The patch that this antibody Fv covers on CsaA, a bacterial protein secretion chaperonin, is a mix of strands and loops. It includes a lysine-bearing loop, a neighboring arginine and asparagine, and a run of mostly small residues that ends in a glutamate.

The CsaA sequence: MIKQISEYSSFTVLDIRVGEIVKVEDATTKKPTYRMTVDFGPEIGTKISCGAYRNYKPEELIGKQIIGVVNFAAKKMGPEISEVLILGVPNSAGETIYLTPQTKVDLGVQVF

The starting Fv: VH: EVQLVESGGGLVQPGGSLRLSCAASGFTFSKSSMSWVRQAPGKGLEWVSVIFTGGYTFYADSVKGRFTISRHNSKNTLYLQMNSLRAEDTAVYYCARYHNSIFVWGQGTTVTVSS VL: DIVMTQSPSFLSASVGDRVTITCRASQGINSYLAWYQQKPGKAPKLLIYAASTLHSGVPSRFSGSGSGTEFTLTISSLQPEDFATYYCQQYLYALWYTFGQGTKLEIK

Modelled complex:
Amino acid sequence: MIKQISEYSSFTVLDIRVGEIVKVEDATTKKPTYRMTVDFGPEIGTKISCGAYRNYKPEELIGKQIIGVVNFAAKKMGPEISEVLILGVPNSAGETIYLTPQTKVDLGVQVF
Amino acid sequence: EVQLVESGGGLVQPGGSLRLSCAASGFTFSKSSMSWVRQAPGKGLEWVSVIFTGGYTFYADSVKGRFTISRHNSKNTLYLQMNSLRAEDTAVYYCARYHNSIFVWGQGTTVTVSS
Amino acid sequence: DIVMTQSPSFLSASVGDRVTITCRASQGINSYLAWYQQKPGKAPKLLIYAASTLHSGVPSRFSGSGSGTEFTLTISSLQPEDFATYYCQQYLYALWYTFGQGTKLEIK
């Protein structure tokens, strides 16, 4: 279903940045998620994201650039706190595939 | 045409074990996520377990630690090893394949756990 | 877990009636919702996926709508073969597939 037409201001209120995954750990959530530490550059610093990216091994994620929304309120997920929404799309098997710039860019650049 | 044929169901006493199989054809098995879904008599549908293309697995809390999902990609076969069976595990067990928002189901195999 | 709640649990209707079944998700699932029809002794049959997309071979009297947390299955003119149990299912997170409790649709 196609969403209704929206205002451009609804997009611009989101702070969407490129970051790099620098650490991947098992999360202490009941669901088998990863706790990912993401570096968004010197202005924003590092943030924690908890997501179900288990279709990737940790070594496949570390060093990869991702696109994250950094200005949502932190979300409590059991004992974990997730500070960033990493953007993804499903593949044909229903696995979450992260979004990334086609060519590496500086950390912290804004998505427009 | 996608086909899923379950087998291995039967009558078993509480505490016993069964191994279910699902023979798959008509699609690239290794590129699909595969699931087991069960339905107790007169009850609704319950997702039991899923196995993804890379071998990652997930289980419903009600079966975690007792059931093991696995796949053999070269044989196009999905398995469910069920241990420490309880009366509550009595159900029809369906094999299901997910591809692009569409789930395709087998006809099911019946597991009865009773003294 | 994402809890799926269907309403009503039971519905009695006559051939030719328009019927509506609702499904509510305990959190947003975008449009990752499917509807199934199940007849006694048979496996569930997919009717609608992606909240509103009619599966191939399903009669056009079936339609789905909604997004986010509230979803509706509509049968515009009930036929004798439509008496069955209907389930919604969320599939937003592959790790947490969950079903509604079902709606039994019986002939009046």

Binder residues carry H: for the heavy chain or L: for the light chain, numbered sequentially along each, and residues without a prefix belong to the target. Every structure and binding outcome here comes from computation, not experiment.

In the starting model, the heavy chain lies along the target's Ser92 to Glu95 stretch and reaches across to Pro32 and Arg54. The light chain meets Lys31, Ala52, Pro90 and Gly94. Each variant is built on the running best and compared with it.

## Arginine at H:52

The variant with arginine in place of H:Phe52 looks, in the prediction, like a far worse binder than the running best, which for now is the starting design.

The phenylalanine, in CDR-H2, rests against the target's Glu95. Arginine might seem a natural partner for a glutamate, but the variant cannot be placed reliably on the target, so there are no new contacts to inspect. The site may prefer a nonpolar neighbor to a long, charged one, especially with the target's Arg54 in the area. Phenylalanine stays.

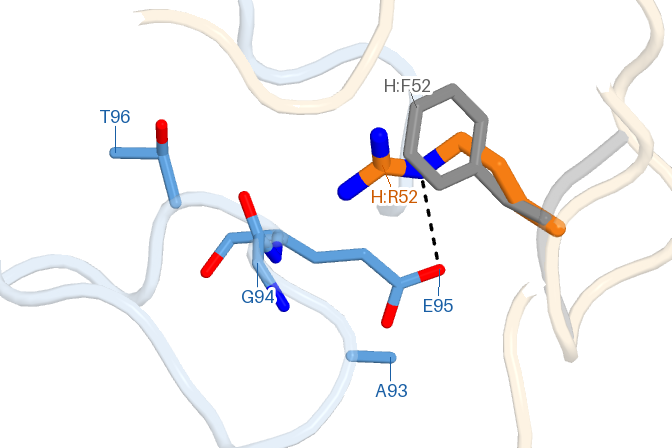
Arginine in place of H:Phe52 near target Ala93, Gly94, Glu95 and Thr96, with the old side chain gray, the new one orange and target residues blue. These views use one predicted model apiece and draw its polar contacts as dashes; only those that persist from model to model count as bonds in the text.

## Glutamine at L:96

Here glutamine in place of L:Trp96 lowers predicted binding.

The tryptophan, in CDR-L3, lies against Lys31, and an aromatic ring suits both a lysine's hydrocarbon stem and its positive tip. Neutral glutamine plausibly gives up that contact without offering anything in return, though the modelled complex is too uncertain to confirm it. The swap is dropped.

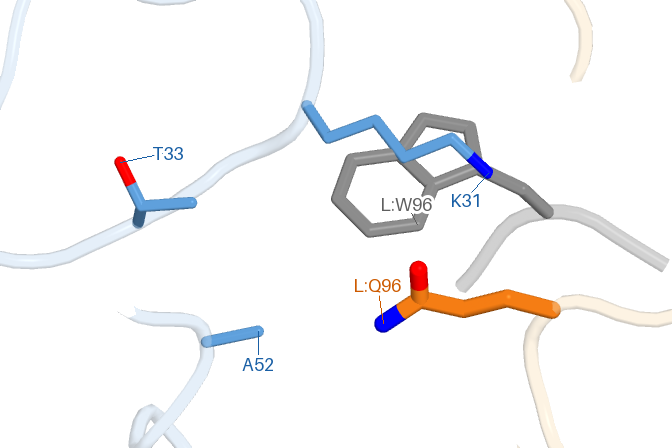
Glutamine in place of L:Trp96, with target Lys31, Thr33 and Ala52.

## Leucine at H:58, serine at H:98

If you put leucine in place of H:Phe58 and serine in place of H:Tyr98, predicted binding goes down sharply.

H:Phe58 sits against Pro32, a familiar pairing of ring with ring. H:Tyr98, in CDR-H3, covers Ser92, Ala93 and Gly94, whose small side chains leave room for a broad aromatic face. The variant has no dependable binding geometry. Lost surface contact is a likely cause, but the blame cannot be divided between the swaps, and neither is kept.

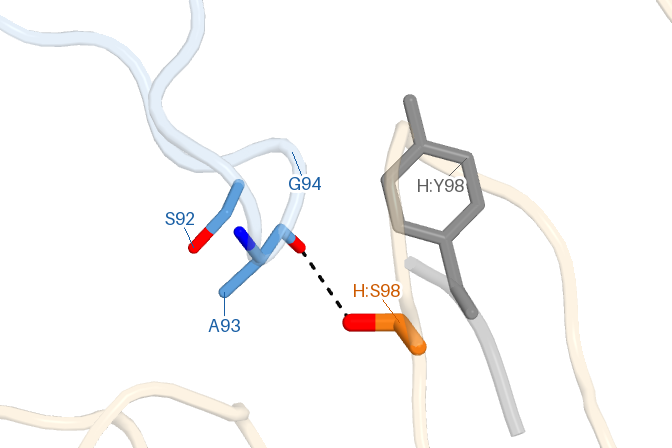
Serine in place of H:Tyr98, with target Ser92, Ala93 and Gly94.

## Aspartate at H:54

With aspartate in place of H:Gly54, the variant looks like a much weaker binder than the running best in the model.

This CDR-H2 glycine only grazes Glu95. Aspartate would bring a negative charge toward that glutamate, and it may also strain a turn that relies on glycine's flexibility. Both explanations are inferences, since the prediction does not settle on a bound arrangement. Glycine remains.

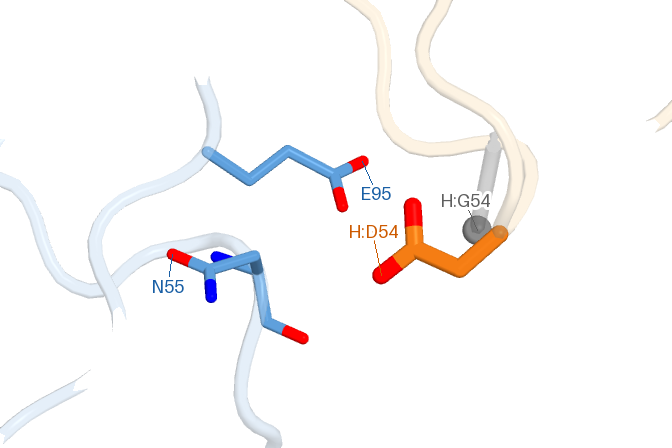
Aspartate in place of H:Gly54, with target Asn55 and Glu95.

## Leucine at H:52, glutamate at L:95

Here leucine in place of H:Phe52, together with glutamate in place of L:Leu95, raises computed binding.

The binder shifts on the target. H:Leu52 keeps the contact with Glu95 and adds Asn55, while L:Glu95 lies against Ala52, as the leucine before it does. Elsewhere, H:Phe58 now reaches Arg54 and L:Trp96 reaches Thr33.

A smaller, branched side chain at H:52 may let the loop settle more snugly, and a glutamate could suit the positive surroundings of Lys31 and Arg54. Neither swap can claim the gain alone, and both enter the new running best.

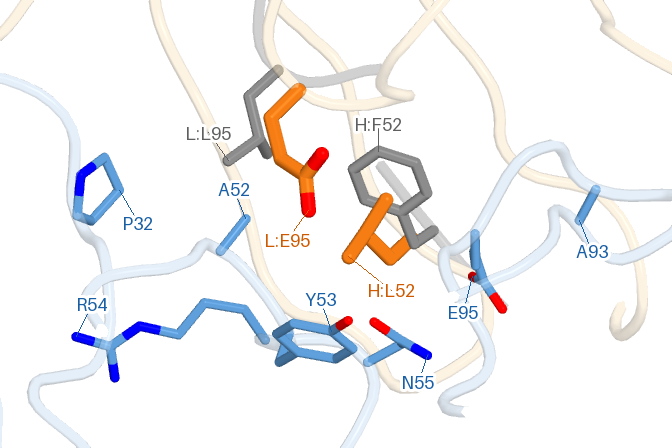
Leucine in place of H:Phe52 and glutamate in place of L:Leu95, with target Pro32, Ala52, Tyr53, Arg54, Asn55, Ala93 and Glu95.

## Isoleucine at L:94

If you put isoleucine in place of L:Ala94, predicted binding to the target goes up.

In the shifted complex, this CDR-L3 alanine only skims Ala93, Gly94 and Glu95. Isoleucine reaches far enough to sit against Gly94. Because glycine has no side chain, a larger nonpolar partner can approach its backbone closely, and filling that space probably accounts for the gain. L:Ile94 is carried forward.

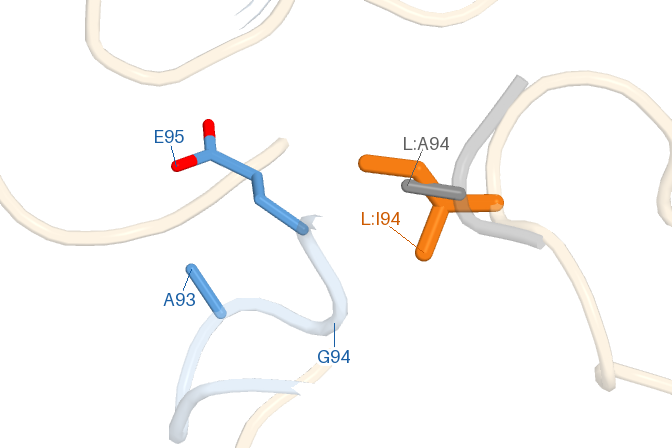
Isoleucine in place of L:Ala94, with target Ala93, Gly94 and Glu95.

## Phenylalanine at H:52, methionine at L:96

The variant with phenylalanine in place of H:Leu52 and methionine in place of L:Trp96 looks like a far worse binder than the running best, as computed.

By now H:Leu52 touches Arg54 as well as Asn55 and Glu95, and restoring phenylalanine loses Arg54. Methionine gives up the tryptophan's contacts with Thr33 and Ala52 and only brushes Lys31. H:Ser33 gains contact with Ala93, evidently too little to compensate. Both changed sites lose contact, so either could drive the drop, and both swaps are discarded.

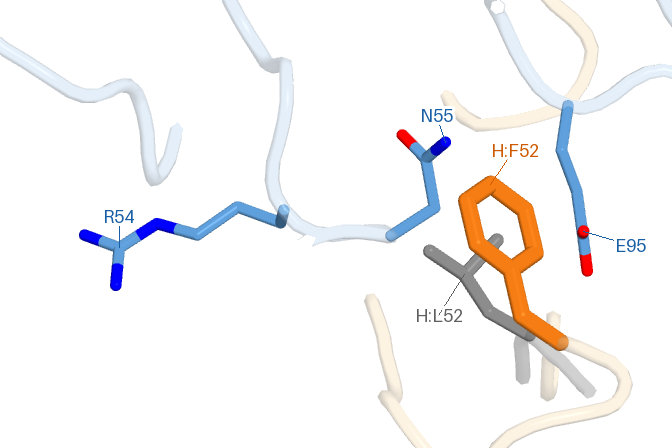
Phenylalanine in place of H:Leu52, with target Arg54, Asn55 and Glu95.

## Valine at H:57

Here valine in place of H:Thr57 keeps predicted binding about steady.

Although this position is in CDR-H2, between residues that touch the target, neither threonine nor valine makes a lasting contact. The two are similar in shape, and the hydroxyl seems to matter little. The running best keeps threonine.

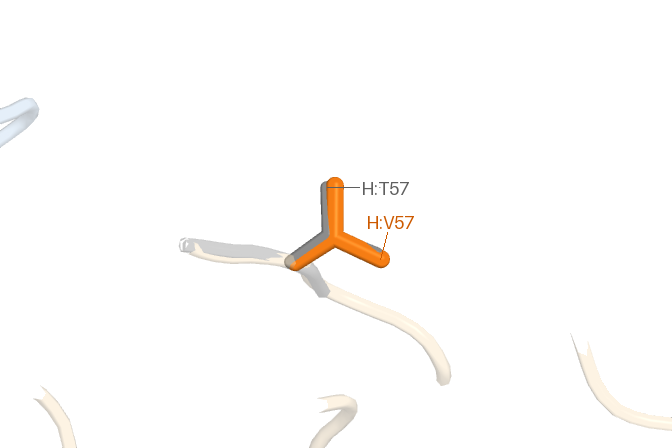
Valine in place of H:Thr57, with no target residue close enough to be drawn.

## Alanine at H:57, aspartate at L:96

If you put alanine in place of H:Thr57 and aspartate in place of L:Trp96, modelled binding goes up.

H:Ala57 stays clear of the target. Aspartate surrenders the tryptophan's contacts with Lys31, Thr33 and Ala52, keeping only a glancing touch on Lys31. However, neighboring L:Glu95 gains a backbone hydrogen bond to Lys31, and H:Ser33 gains contact with Ala93.

A short acidic side chain may let CDR-L3 settle against the lysine loop while attracting its charge, something glutamine and methionine cannot offer. An indirect effect of H:Ala57 is also possible. Both swaps join the running best.

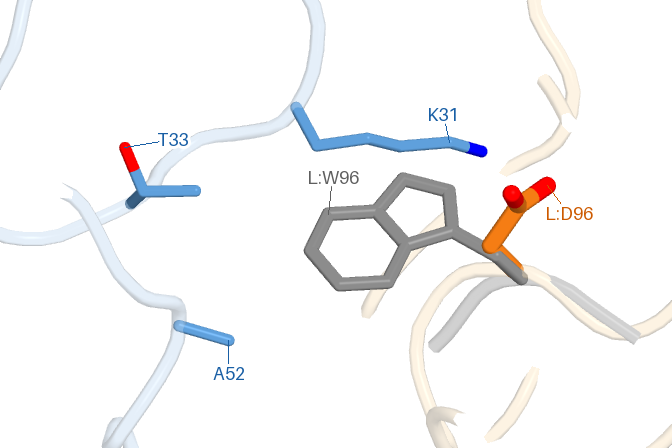
Aspartate in place of L:Trp96, with target Lys31, Thr33 and Ala52.

## Arginine at L:27, phenylalanine at L:52

With arginine in place of L:Gln27 and phenylalanine in place of L:Ser52, the variant looks like neither a better nor a worse binder than the running best in the prediction.

Both original residues make only marginal contact, the CDR-L1 glutamine with Lys75 and the CDR-L2 serine with Met1. Phenylalanine now leans on Met1, a reasonable hydrophobic match, while arginine puts a positive charge near Lys75. The effects may cancel, or both may be too peripheral to matter. Neither swap is kept.

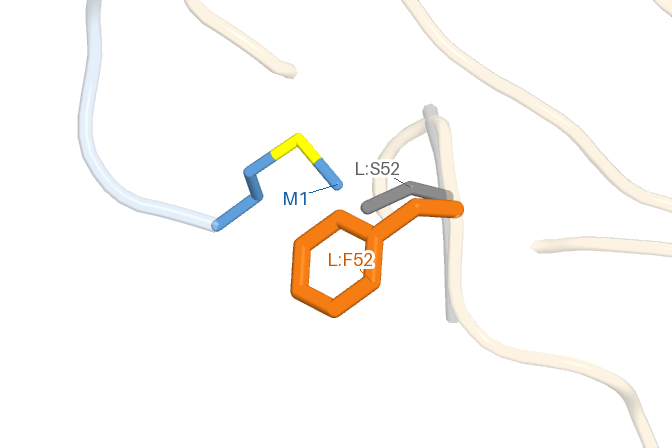
Phenylalanine in place of L:Ser52, with target Met1.

## Glutamine at H:59, lysine at L:32

Here glutamine in place of H:Tyr59, paired with lysine in place of L:Tyr32, lowers expected binding.

At H:59, a faint contact with Lys31 disappears. In CDR-L1, the ring of L:Tyr32 lies against Pro90, which the flexible lysine hardly reaches, and nearby L:Asn30 loses its hydrogen bond to Lys3. The light chain losses look more substantial, but the swaps are not tested apart. Both tyrosines stay.

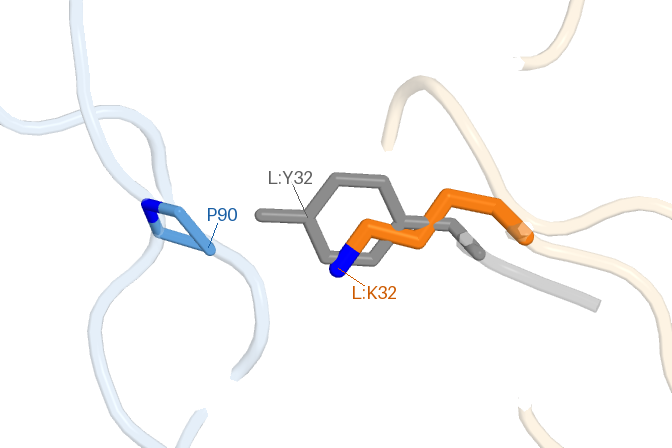
Lysine in place of L:Tyr32, with target Pro90.

## Tyrosine at H:52, serine at H:56

If you put tyrosine in place of H:Leu52 and serine in place of H:Tyr56, computed binding goes down steeply.

Tyrosine at H:52 keeps the leucine's partners, Arg54, Asn55 and Glu95. Serine at H:56 still touches Arg54 and hydrogen-bonds to its backbone, but it loses the old ring's contact with Pro32. H:Tyr98 also comes away from Ser92.

There are gains too: H:Phe58 meets Lys31, and L:Asp96 forms a salt bridge with it. These apparently cannot offset the lost aromatic cover or a poorer fit at H:52. The running best is unchanged.

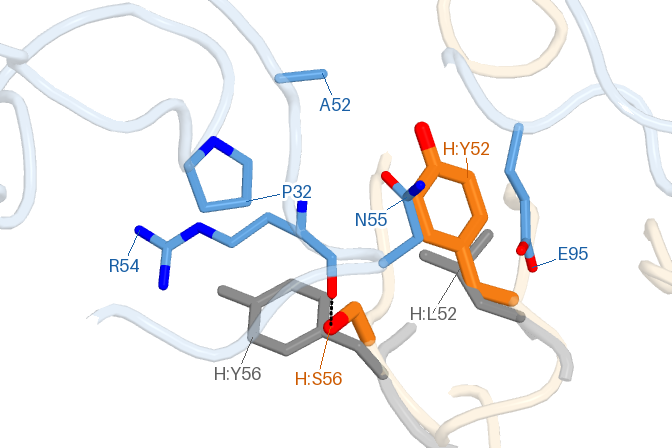
Tyrosine in place of H:Leu52 and serine in place of H:Tyr56, with target Pro32, Ala52, Arg54, Asn55 and Glu95.

## Asparagine at H:56, tryptophan at H:98

The variant with asparagine in place of H:Tyr56 and tryptophan in place of H:Tyr98 looks, by prediction, like a much poorer binder than the running best.

Asparagine removes the ring that spans Pro32 and Arg54. Tryptophan keeps H:98 aromatic but may be too bulky against Ser92, Ala93 and Gly94. The model offers no trustworthy placement from which to tell which change matters more, and neither is adopted.

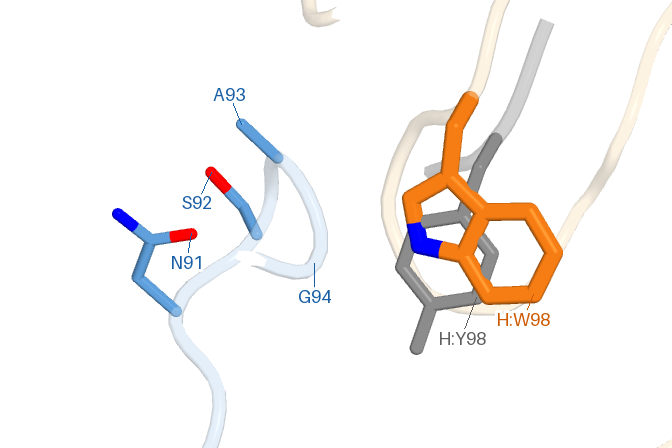
Tryptophan in place of H:Tyr98, with target Asn91, Ser92, Ala93 and Gly94.

## Asparagine at H:33, glutamine at H:52

Here asparagine in place of H:Ser33, along with glutamine in place of H:Leu52, greatly lowers predicted binding.

In CDR-H1, asparagine preserves the serine's contact with Ala93, including the hydrogen bond to its backbone. Glutamine at H:52 still meets Arg54 and Asn55 and adds a hydrogen bond to the backbone of Asn55, but it loses Glu95. H:Thr53 also stops resting against Glu95, and L:Ile94 leaves Gly94.

The grip on this end of the target stretch seems to loosen, whether from glutamine's polarity or asparagine's extra bulk. Both swaps are dropped.

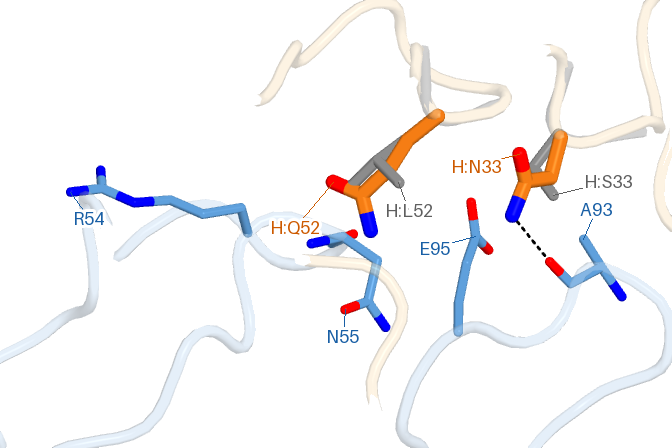
Glutamine in place of H:Leu52 and asparagine in place of H:Ser33, with target Arg54, Asn55, Ala93 and Glu95.

## Alanine at L:96

If you put alanine in place of L:Asp96, predicted binding goes down.

Alanine actually sits against Lys31 more closely than aspartate does, and L:Asp1 gains a salt bridge with that lysine. Yet the backbone hydrogen bond from L:Glu95 to Lys31 is lost. This lone swap suggests that smallness is not enough at L:96, and that aspartate helps through its charge or by positioning the loop. Aspartate stays.

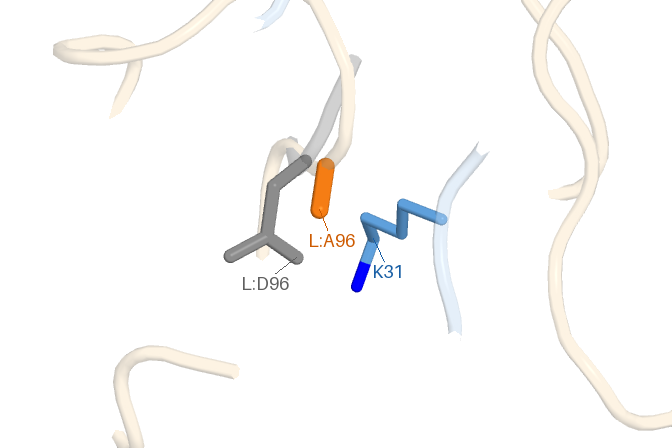
Alanine in place of L:Asp96, with target Lys31.

## What the target wants

The best design overall carries H:Leu52, H:Ala57, L:Ile94, L:Glu95 and L:Asp96. It is predicted to bind far better than the starting Fv, and its interface is modelled with confidence.

Its sequence: VH: EVQLVESGGGLVQPGGSLRLSCAASGFTFSKSSMSWVRQAPGKGLEWVSVILTGGYAFYADSVKGRFTISRHNSKNTLYLQMNSLRAEDTAVYYCARYHNSIFVWGQGTTVTVSS VL: DIVMTQSPSFLSASVGDRVTITCRASQGINSYLAWYQQKPGKAPKLLIYAASTLHSGVPSRFSGSGSGTEFTLTISSLQPEDFATYYCQQYLYIEDYTFGQGTKLEIK

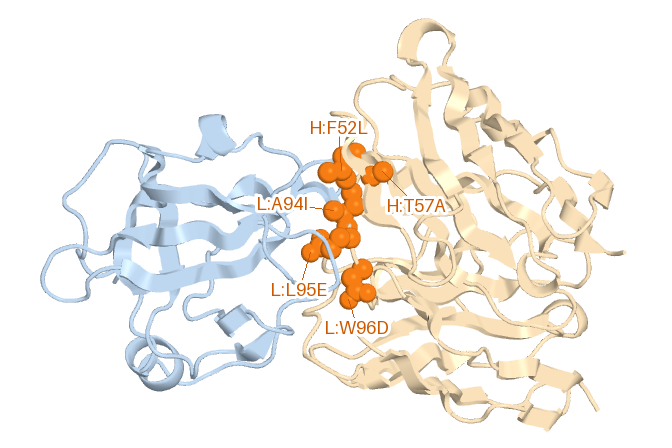
The whole final complex, with the target pale blue, the binder pale orange and side chains that differ from the start as orange spheres.

Along the target's Ser92 to Glu95 stretch, the predictions favor close cover combined with hydrogen bonds. H:Tyr98 and the nonpolar L:Ile94 supply the cover, while H:Asn100 bonds to the backbone of Ser92, H:Ser33 to that of Ala93, and H:Thr53 to Glu95. Among Arg54, Asn55 and Glu95, they favor a compact hydrophobic leucine at H:52.

They also favor keeping aromatic rings against the prolines, with H:Tyr56 and H:Phe58 over Pro32 and Arg54, and L:Tyr32 on Pro90. The evidence for these rings, as for H:Tyr98 and H:Leu52, comes from paired swaps.

Near the lysine loop, the predictions favor acidic residues. L:Glu95 and L:Asp96 sit by Lys31, and the framework residue H:Asp61 forms a salt bridge with Lys30, whose backbone hydrogen-bonds to H:Lys64. H:57 and the rim positions L:27 and L:52 appear tolerant.

The clearest things to avoid are arginine at H:52, aspartate at H:54, and glutamine or alanine at L:96. Be wary, too, of trading a well-seated ring or leucine for a new hydrogen bond, since the variants that do so at H:52 and H:56 are predicted to bind much more weakly.